# Reading the interface between a minibinder and a bacterial DUF5615 protein

The starting design is a helical minibinder of 65 residues that lays its first two helices against a bacterial DUF5615 domain-containing protein.

Target sequence: MNAVIDEDLHRSFGVILSELGFTIFDIRDHVLRGHQDDEIFQFAQTHKAVLFSGDLGFSNTLSFPLGTHCGIVILRFPNAMSTKMINNIVKKLLGKLKTNDYVGNLIIVSPGKLRIRRHKKNRKS

Starting binder sequence: MSKEEELKEFLELIYKFMLKEIKEEGIEEKNIKKWKKEYKNQLYKIFKGSVSDEVLLYFLNQIYN

This is the structural model for those sequences.
């Protein structure tokens, strides 16, 4: 699976995602630094990529409708927490997820909780 | 600072963040206990092996009661 990493996440997070099997597209490497959320979202759509960001703006399902994307993952962690600890926790929380957990869904990752808002077509009955 | 003291500080930092998250998300009073329990269970899995299970469970039960 492809992953787009927003510029508000530490570059080392790309190493964690690569260890989880993602092909990494870091915004900082693609002439999108400082661009608006819509442009970052379209970049992820073009690359058929899961979008990883720390920006809760991407949780707006009116702007980024469920079922229309390859996945949006938002990291919510305390500012005082070290990058190393954040990466360690996120790797453990994401480690058992499958493609179907990402595609079309919104995932919010907190230090002790993982929430998936699923598109209704991804559920039976 | 010992590994145990460092872990306790991390768990307390995470607890404060969890309280902020509960407030921001508007989690109903009846669901706060479940929210804390989920945090406690996941943090046990995350930090298992960093200190003894006895110490980890003691900290989680003390902080996330």
């Amino acid at each position: 699976m492809n992953a787009v990493i927003d510029e508000d996440l530490h570059r080392s997070f790309g190493v964690i995602l690569s260890e989880l099997g993602f092909t990494i597209f870091d915004i900082r490497d693609h002439v999108l630094r400082g661009h608006q959320d819509d442009e970052i979202f379209q970049f992820a759509q073009t690359h058929k990529a899961v979008l990883f960001s720390g920006d809760l703006g991407f949780s707006n399902t009116l702007s980024f409708p469920l079922g229309t994307h390859c996945g949006i993952v938002i990291l919510r962690f305390p500012n005082a927490m070290s990058t190393k600890m954040i990466n360690n926790i996120v790797k453990k929380l994401l480690g058992k997820l499958k493609t179907n957990d990402y595609v079309g869904n919104l995932i919010i990752v907190s230090p002790g909780k993982l929430r998936i808002r699923r598109h209704k077509k991804n559920r039976k009955s | 600072m010992s590994k145990e003291e460092e872990l306790k500080e991390f768990l307390e930092l995470i607890y404060k963040f969890m309280l902020k998250e509960i407030k921001e998300e508007g989690i109903e009073e009846k669901n706060i206990k479940k929210w804390k329990k989920e945090y406690k269970n996941q943090l046990y899995k995350i930090f298992k092996g960093s200190v003894s299970d006895e110490v980890l469970l003691y900290f989680l039960n003390q902080i996330y009661n």

All structures here are computed, and the effect of each change is inferred from the predicted interface rather than measured.

On binder helix 1, Phe10, Leu13, Ile14 and Phe17 cover a largely nonpolar target surface that includes Pro78, Met81, Met85 and Pro111. Further along, the binder's Glu21, Glu24 and Glu25 face the target's Arg76 and Arg115. Helix 2 runs past the target's Gly112 and Lys113 to reach a target helix bearing Met85, Ile89, Lys92 and Leu93.

Each mutant is made from the best design so far, called the reference, and compared with it.

## The two helices and the loops they cover

The L13F/W35E mutant's predicted grip on the target is far looser than the starting design's. In the reference, binder Leu13 rests on the target's Pro78, Ala80 and Met81, while binder Trp35 lies against Lys113 and Arg115. The mutant cannot be placed reliably, so there are no new contacts to read. Crowding at position 13 or loss of the broad ring at 35 could be responsible.

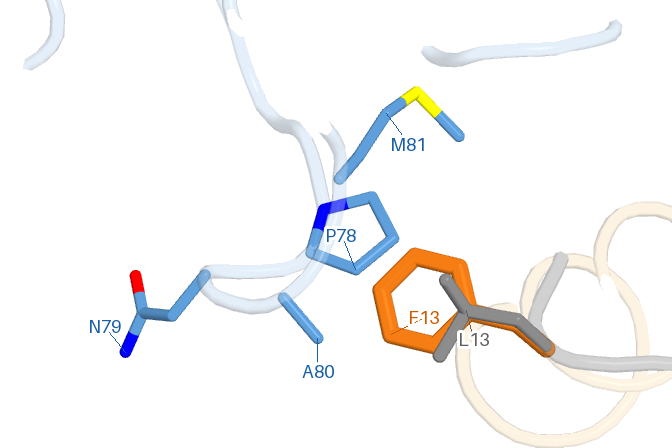
L13F, laid onto the earlier pose near target Pro78, Ala80 and Met81, with the old side chain gray, the new one orange and target residues blue. Each close-up shows one of several predicted models, with close polar atoms joined by dashes; some don't hold up in repeat predictions, and the text doesn't count them.

Computed against the reference, Q42N is strongly positive for binding. Gln42, on binder helix 2, simply touches the target's Gly112. Asparagine keeps that contact, adds one with target Leu93, and forms a hydrogen bond to the Gly112 backbone. Being one methylene shorter probably puts the amide at a better distance from the loop. This mutant becomes the reference.

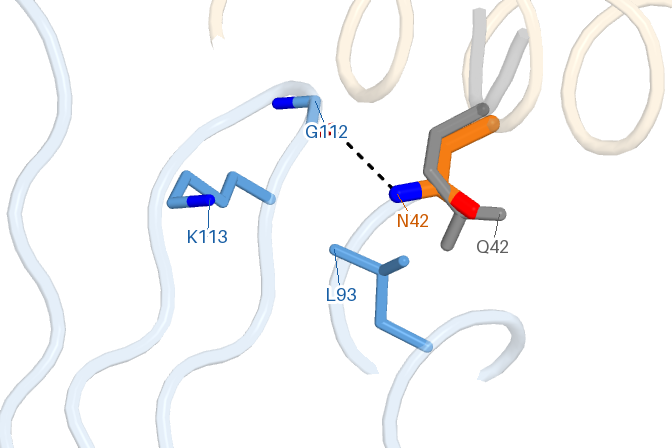
Q42N beside target Leu93, Gly112 and Lys113.

## Helix 1 around target Arg76

With E21R, predicted binding goes down sharply. Binder Glu21 forms salt bridges with the target's Arg76 and Arg115 and a hydrogen bond with its Ser110. Arginine gives these up and brings a positive charge against Arg76, which also loses its salt bridge to binder Glu25. Repulsion is a likely cause.

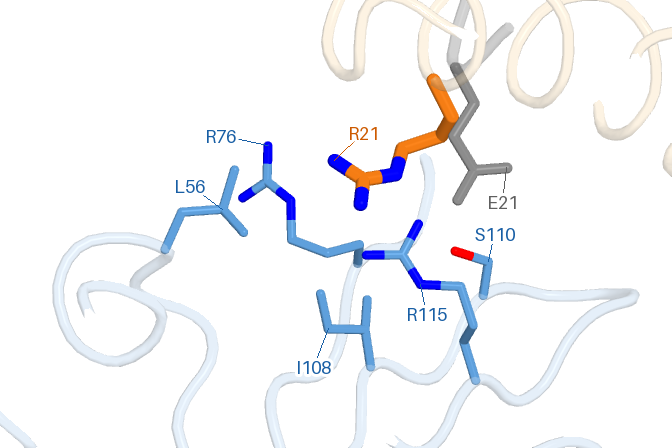
E21R among target Arg76, Ser110 and Arg115.

The modelled interface after F17I is plausibly much less stable. Binder Phe17 spans the target's Arg76, Phe77, Pro78 and Pro111, and with isoleucine no dependable binding arrangement emerges. Aromatic rings sit well against prolines, and a shorter, branched side chain probably cannot cover the same surface.

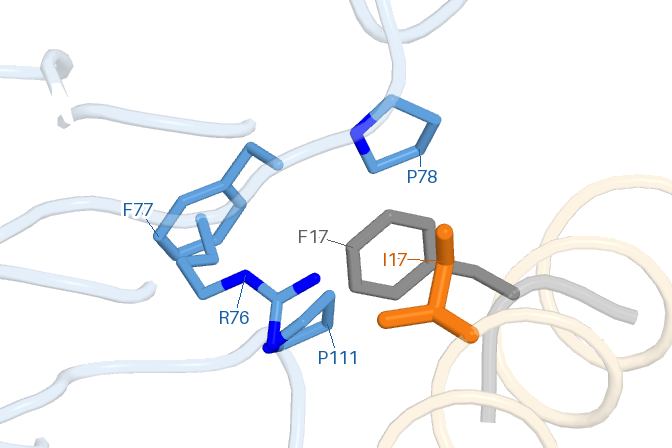
F17I with target Arg76, Phe77, Pro78 and Pro111.

Binding after F17L/N42L is predicted to be far worse than that of the reference. The binder loses both the ring that lies against target Pro78 and Pro111 and the amide that bonds to target Gly112. Its position on the target becomes uncertain, and the cost cannot be divided between the changes.

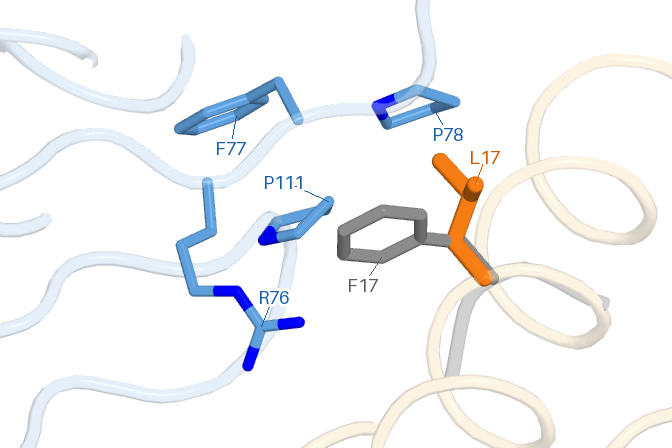
F17L, laid onto the earlier pose, with target Arg76, Phe77, Pro78 and Pro111.

The E21T mutant's computed grip is about as tight as before. Threonine only grazes target Arg115, giving up the salt bridges and hydrogen bond of Glu21. Binder Glu25 also loses its bridge to target Arg76, and binder Tyr39 its contact with target Pro111. The bonds of Glu21 thus look dispensable, which suggests that arginine suffers there from its charge or bulk. The reference keeps Glu21.

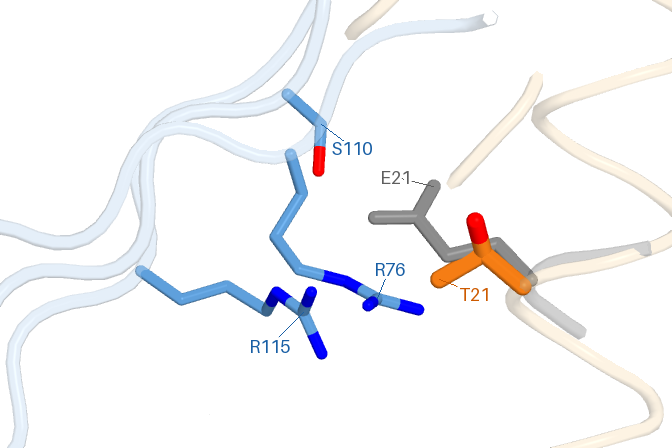
E21T near target Arg76, Ser110 and Arg115.

## The target helix and its neighbouring loops

Set against the reference, I46L/F47L is computed to be negative for binding. Binder Ile46 nestles among the target's Ile89, Lys92 and Leu93, with a backbone hydrogen bond to Lys92, and binder Phe47 leans on Met85. Leu46 loses Leu93 and the hydrogen bond, while Leu47 makes no lasting contact. Both replacements remain hydrophobic, so shape and reach seem to matter at one or both positions.

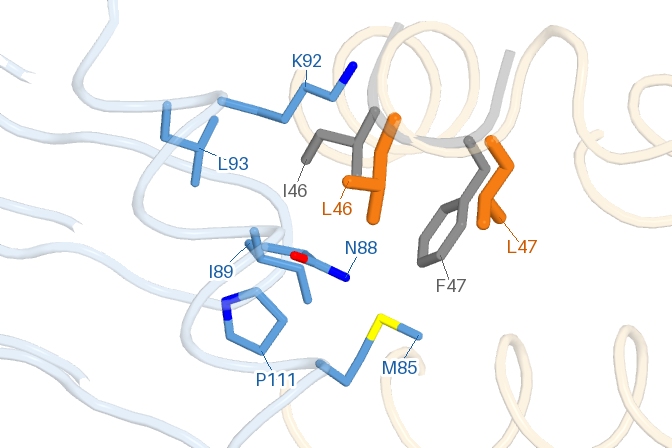
I46L/F47L facing target Met85, Ile89, Lys92 and Leu93.

With L13Q/E24M, expected binding stays roughly put. Gln13 only brushes the target's Pro78, Ala80 and Met81, where leucine sits closely. Met24 lacks the glutamate's salt bridge to target Arg76, and binder Glu21 loses its own bridge to that residue. These contacts appear to contribute little, unless the changes offset each other. Neither is carried forward.

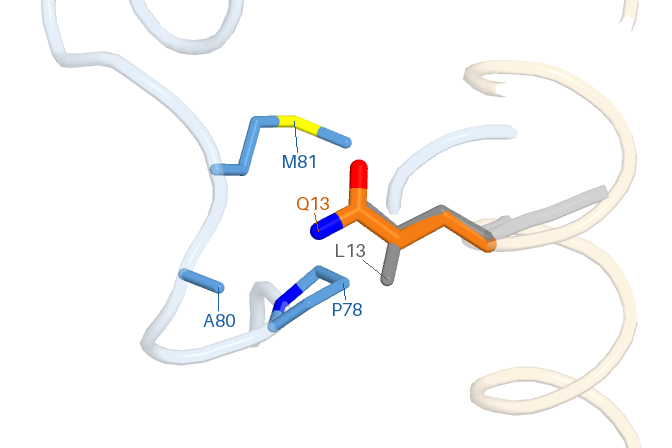
L13Q beside target Pro78, Ala80 and Met81.

After Y39W/F47M, the predicted interface is plausibly far less stable. Binder Tyr39 covers the target's Pro111, Gly112 and Lys113, and tryptophan extends this to Ser110. However, Met47 lets go of target Met85, and binder Asn42 slips off target Leu93. The larger ring may unseat helix 2, or the loss of Phe47 may dominate. An added contact evidently does not guarantee a better fit overall.

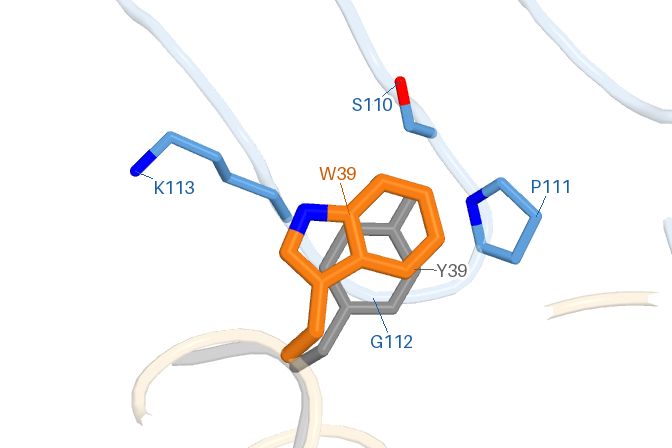
Y39W over target Ser110, Pro111, Gly112 and Lys113.

Modelled binding after F10L/K45F is better than that of the reference. Binder Lys45 sits close to the target's Lys96, positive beside positive. Phenylalanine removes that pairing and lies against target Lys92 and Lys96, whose long hydrocarbon stems can support a ring. Leu10 keeps the contact with target Met85, and binder Phe47 gains one with Ile89, although binder Leu13 leaves Met81. Position 45 offers the readier explanation, but neither change is tested alone. Both enter the reference, joining Q42N.

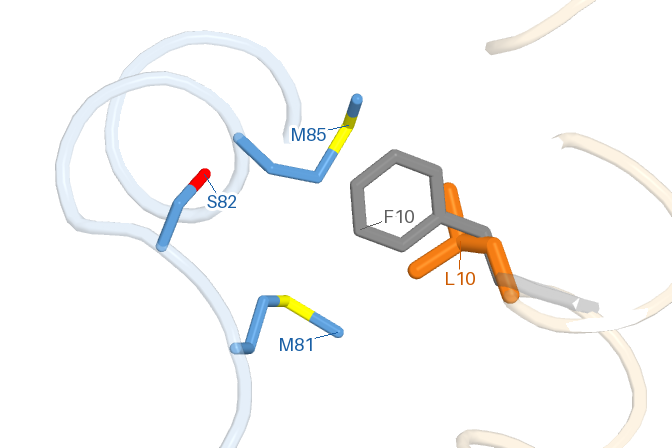
F10L near target Met81, Ser82 and Met85.

## The loops at target Pro78 and Gly112

The F17G mutant's predicted hold on the target is far looser than before. Glycine has no side chain to replace the ring's contacts with target Arg76, Phe77, Pro78 and Pro111, and it tends to weaken helices. Binder Phe47 also loses target Ile89. Together with F17I, this points to the phenylalanine ring as an anchor.

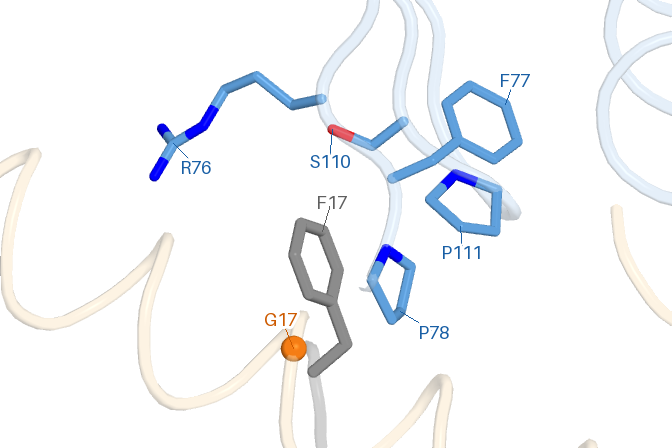
F17G with target Arg76, Phe77, Pro78 and Pro111.

Compared with the reference, L13M/L43N is computed to be strongly negative for binding. Met13 keeps the target's Pro78 and Ala80 and adds Met81, but Asn43 scarcely reaches target Gly112, on which Leu43 rests. Binder Glu21 and Trp35 both lose their interactions with target Arg115, and Glu21 its bond to Ser110. A polar side chain at 43 may disturb how the helices sit, though this mutant alone cannot show that.

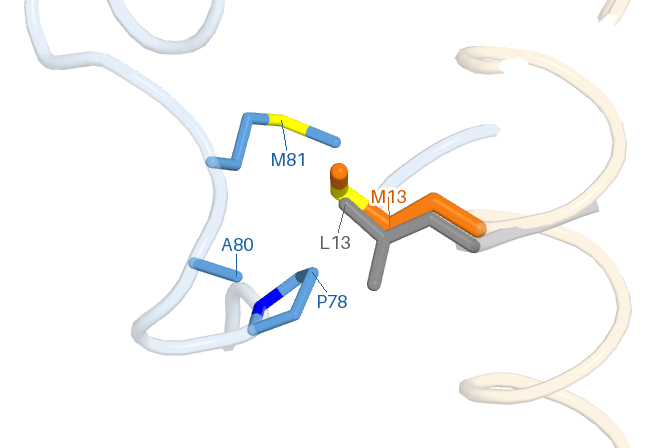
L13M against target Pro78, Ala80 and Met81.

With N42Y, predicted binding goes down. Tyrosine retains the contacts with target Leu93 and Gly112 and spreads onto Lys113 and Leu114. Yet the hydrogen bond to the Gly112 backbone disappears, and binder Ile46 no longer nestles against target Lys92. A small, well-placed amide seems worth more here than wider coverage.

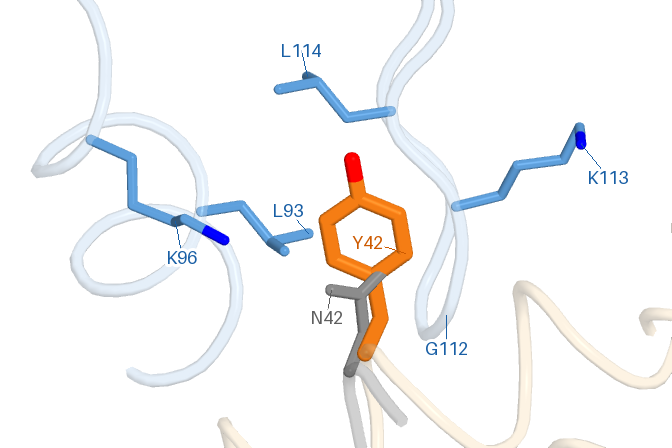
N42Y among target Leu93, Gly112, Lys113 and Leu114.

## The binder's loop and helix 3

The modelled interface after S50E/E54K is plausibly as stable as before. Binder position 50 lies in a loop and position 54 in helix 3. Neither engages the target steadily, before or after, which probably explains why the altered charges matter so little. The reference stands.

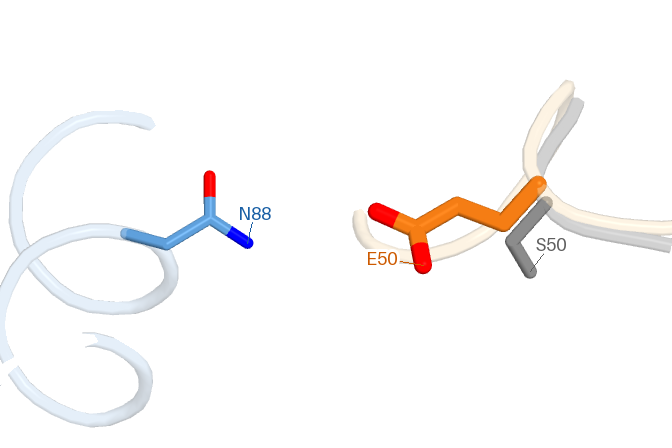
S50E with target Asn88.

Binding after S50E alone is expected to be on par with that of the reference. Like serine, the glutamate finds no lasting partner on the target. This also argues against the previous mutant hiding two large effects that cancel. Ser50 stays.

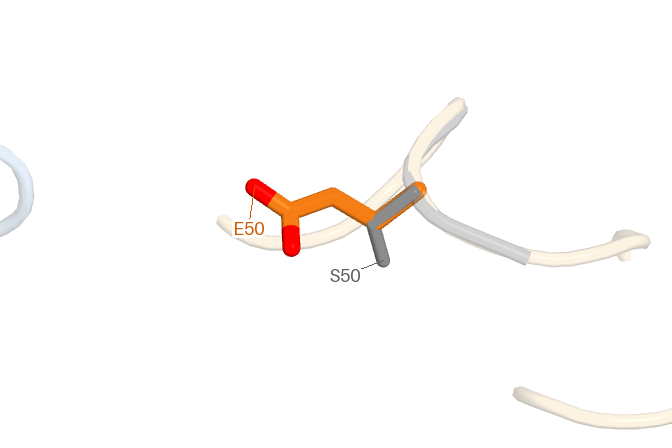
S50E, with no target residue near enough to draw.

The L57K mutant's computed grip is neither noticeably tighter nor looser. Both leucine and lysine at this helix 3 position lack persistent contact with the target, so the interface seems indifferent to the swap. The change is not kept.

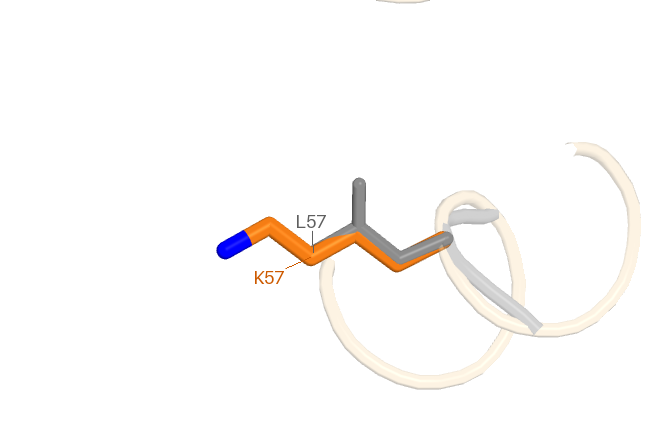
L57K, with no target residue within drawing distance.

## The surface around target Met81

Computed against the reference, L13M/S52A is flat for binding and is not adopted. Met13 adds target Met81 to leucine's contacts with Pro78 and Ala80, while binder loop position 52 stays disengaged. Since methionine is tolerated here, L43N becomes the likelier cause of the large drop with L13M/L43N.

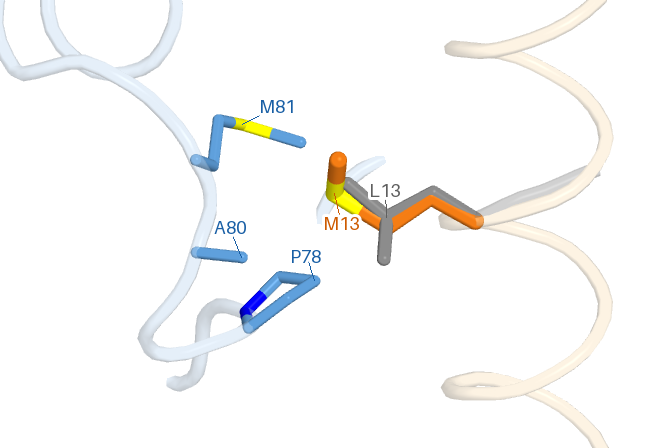
L13M alongside target Pro78, Ala80 and Met81.

With I14L/W35F, predicted binding falls steeply. Leu14 keeps isoleucine's contacts with target Met81 and Pro111 and adds Pro78. Phe35 still meets target Lys113 but, unlike tryptophan, misses Arg115. Elsewhere, binder Leu13 loses target Ala80, Glu21 its bridge to Arg115, and Phe47 its contact with Ile89. Both mutants lacking Trp35 fare badly, suggesting that its large ring matters, but each carries a second change.

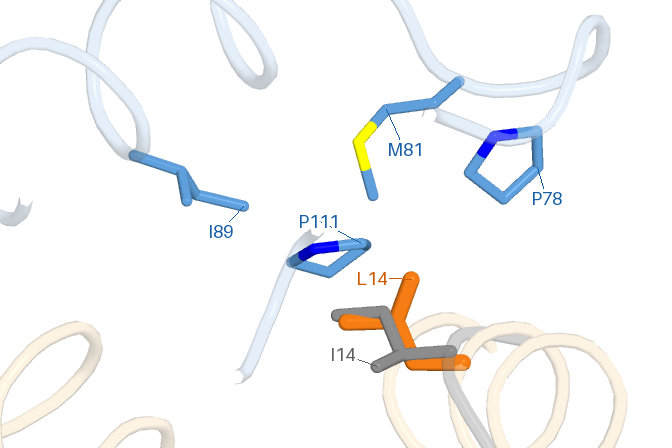
I14L among target Pro78, Met81, Ile89 and Pro111.

## The whole interface

The best design is F10L/Q42N/K45F. Its interface is modelled with confidence, and it is predicted to bind far better than the starting design.

Final binder sequence: MSKEEELKELLELIYKFMLKEIKEEGIEEKNIKKWKKEYKNNLYFIFKGSVSDEVLLYFLNQIYN

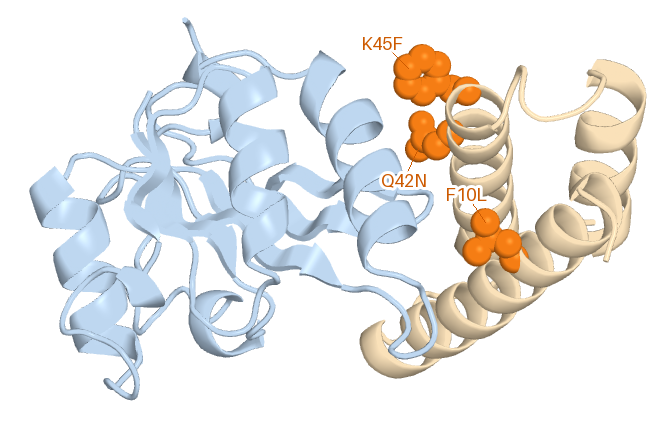
The final complex, with the target pale blue, the binder pale orange and the side chains that differ from the start as orange spheres.

The predictions favor a binder with phenylalanine at 17, covering target Pro78 and Pro111, and asparagine at 42, bonding to the backbone of target Gly112. Single changes support both. Paired changes suggest, less firmly, keeping the binder's Trp35 against target Lys113 and Arg115, Tyr39 and Leu43 over the Gly112 loop, Ile14 by Met81, and Ile46 and Phe47 on the target helix. They also favor Phe45 beside target Lys92 and Lys96, in combination with Leu10.

The predictions disfavor smaller, nonaromatic side chains at binder position 17, tyrosine at 42, arginine at 21 facing the target's arginines, and probably a polar residue at 43. There is more freedom at positions 13 and 24, and the changes tried at 50, 52, 54 and 57 leave predicted binding essentially unchanged.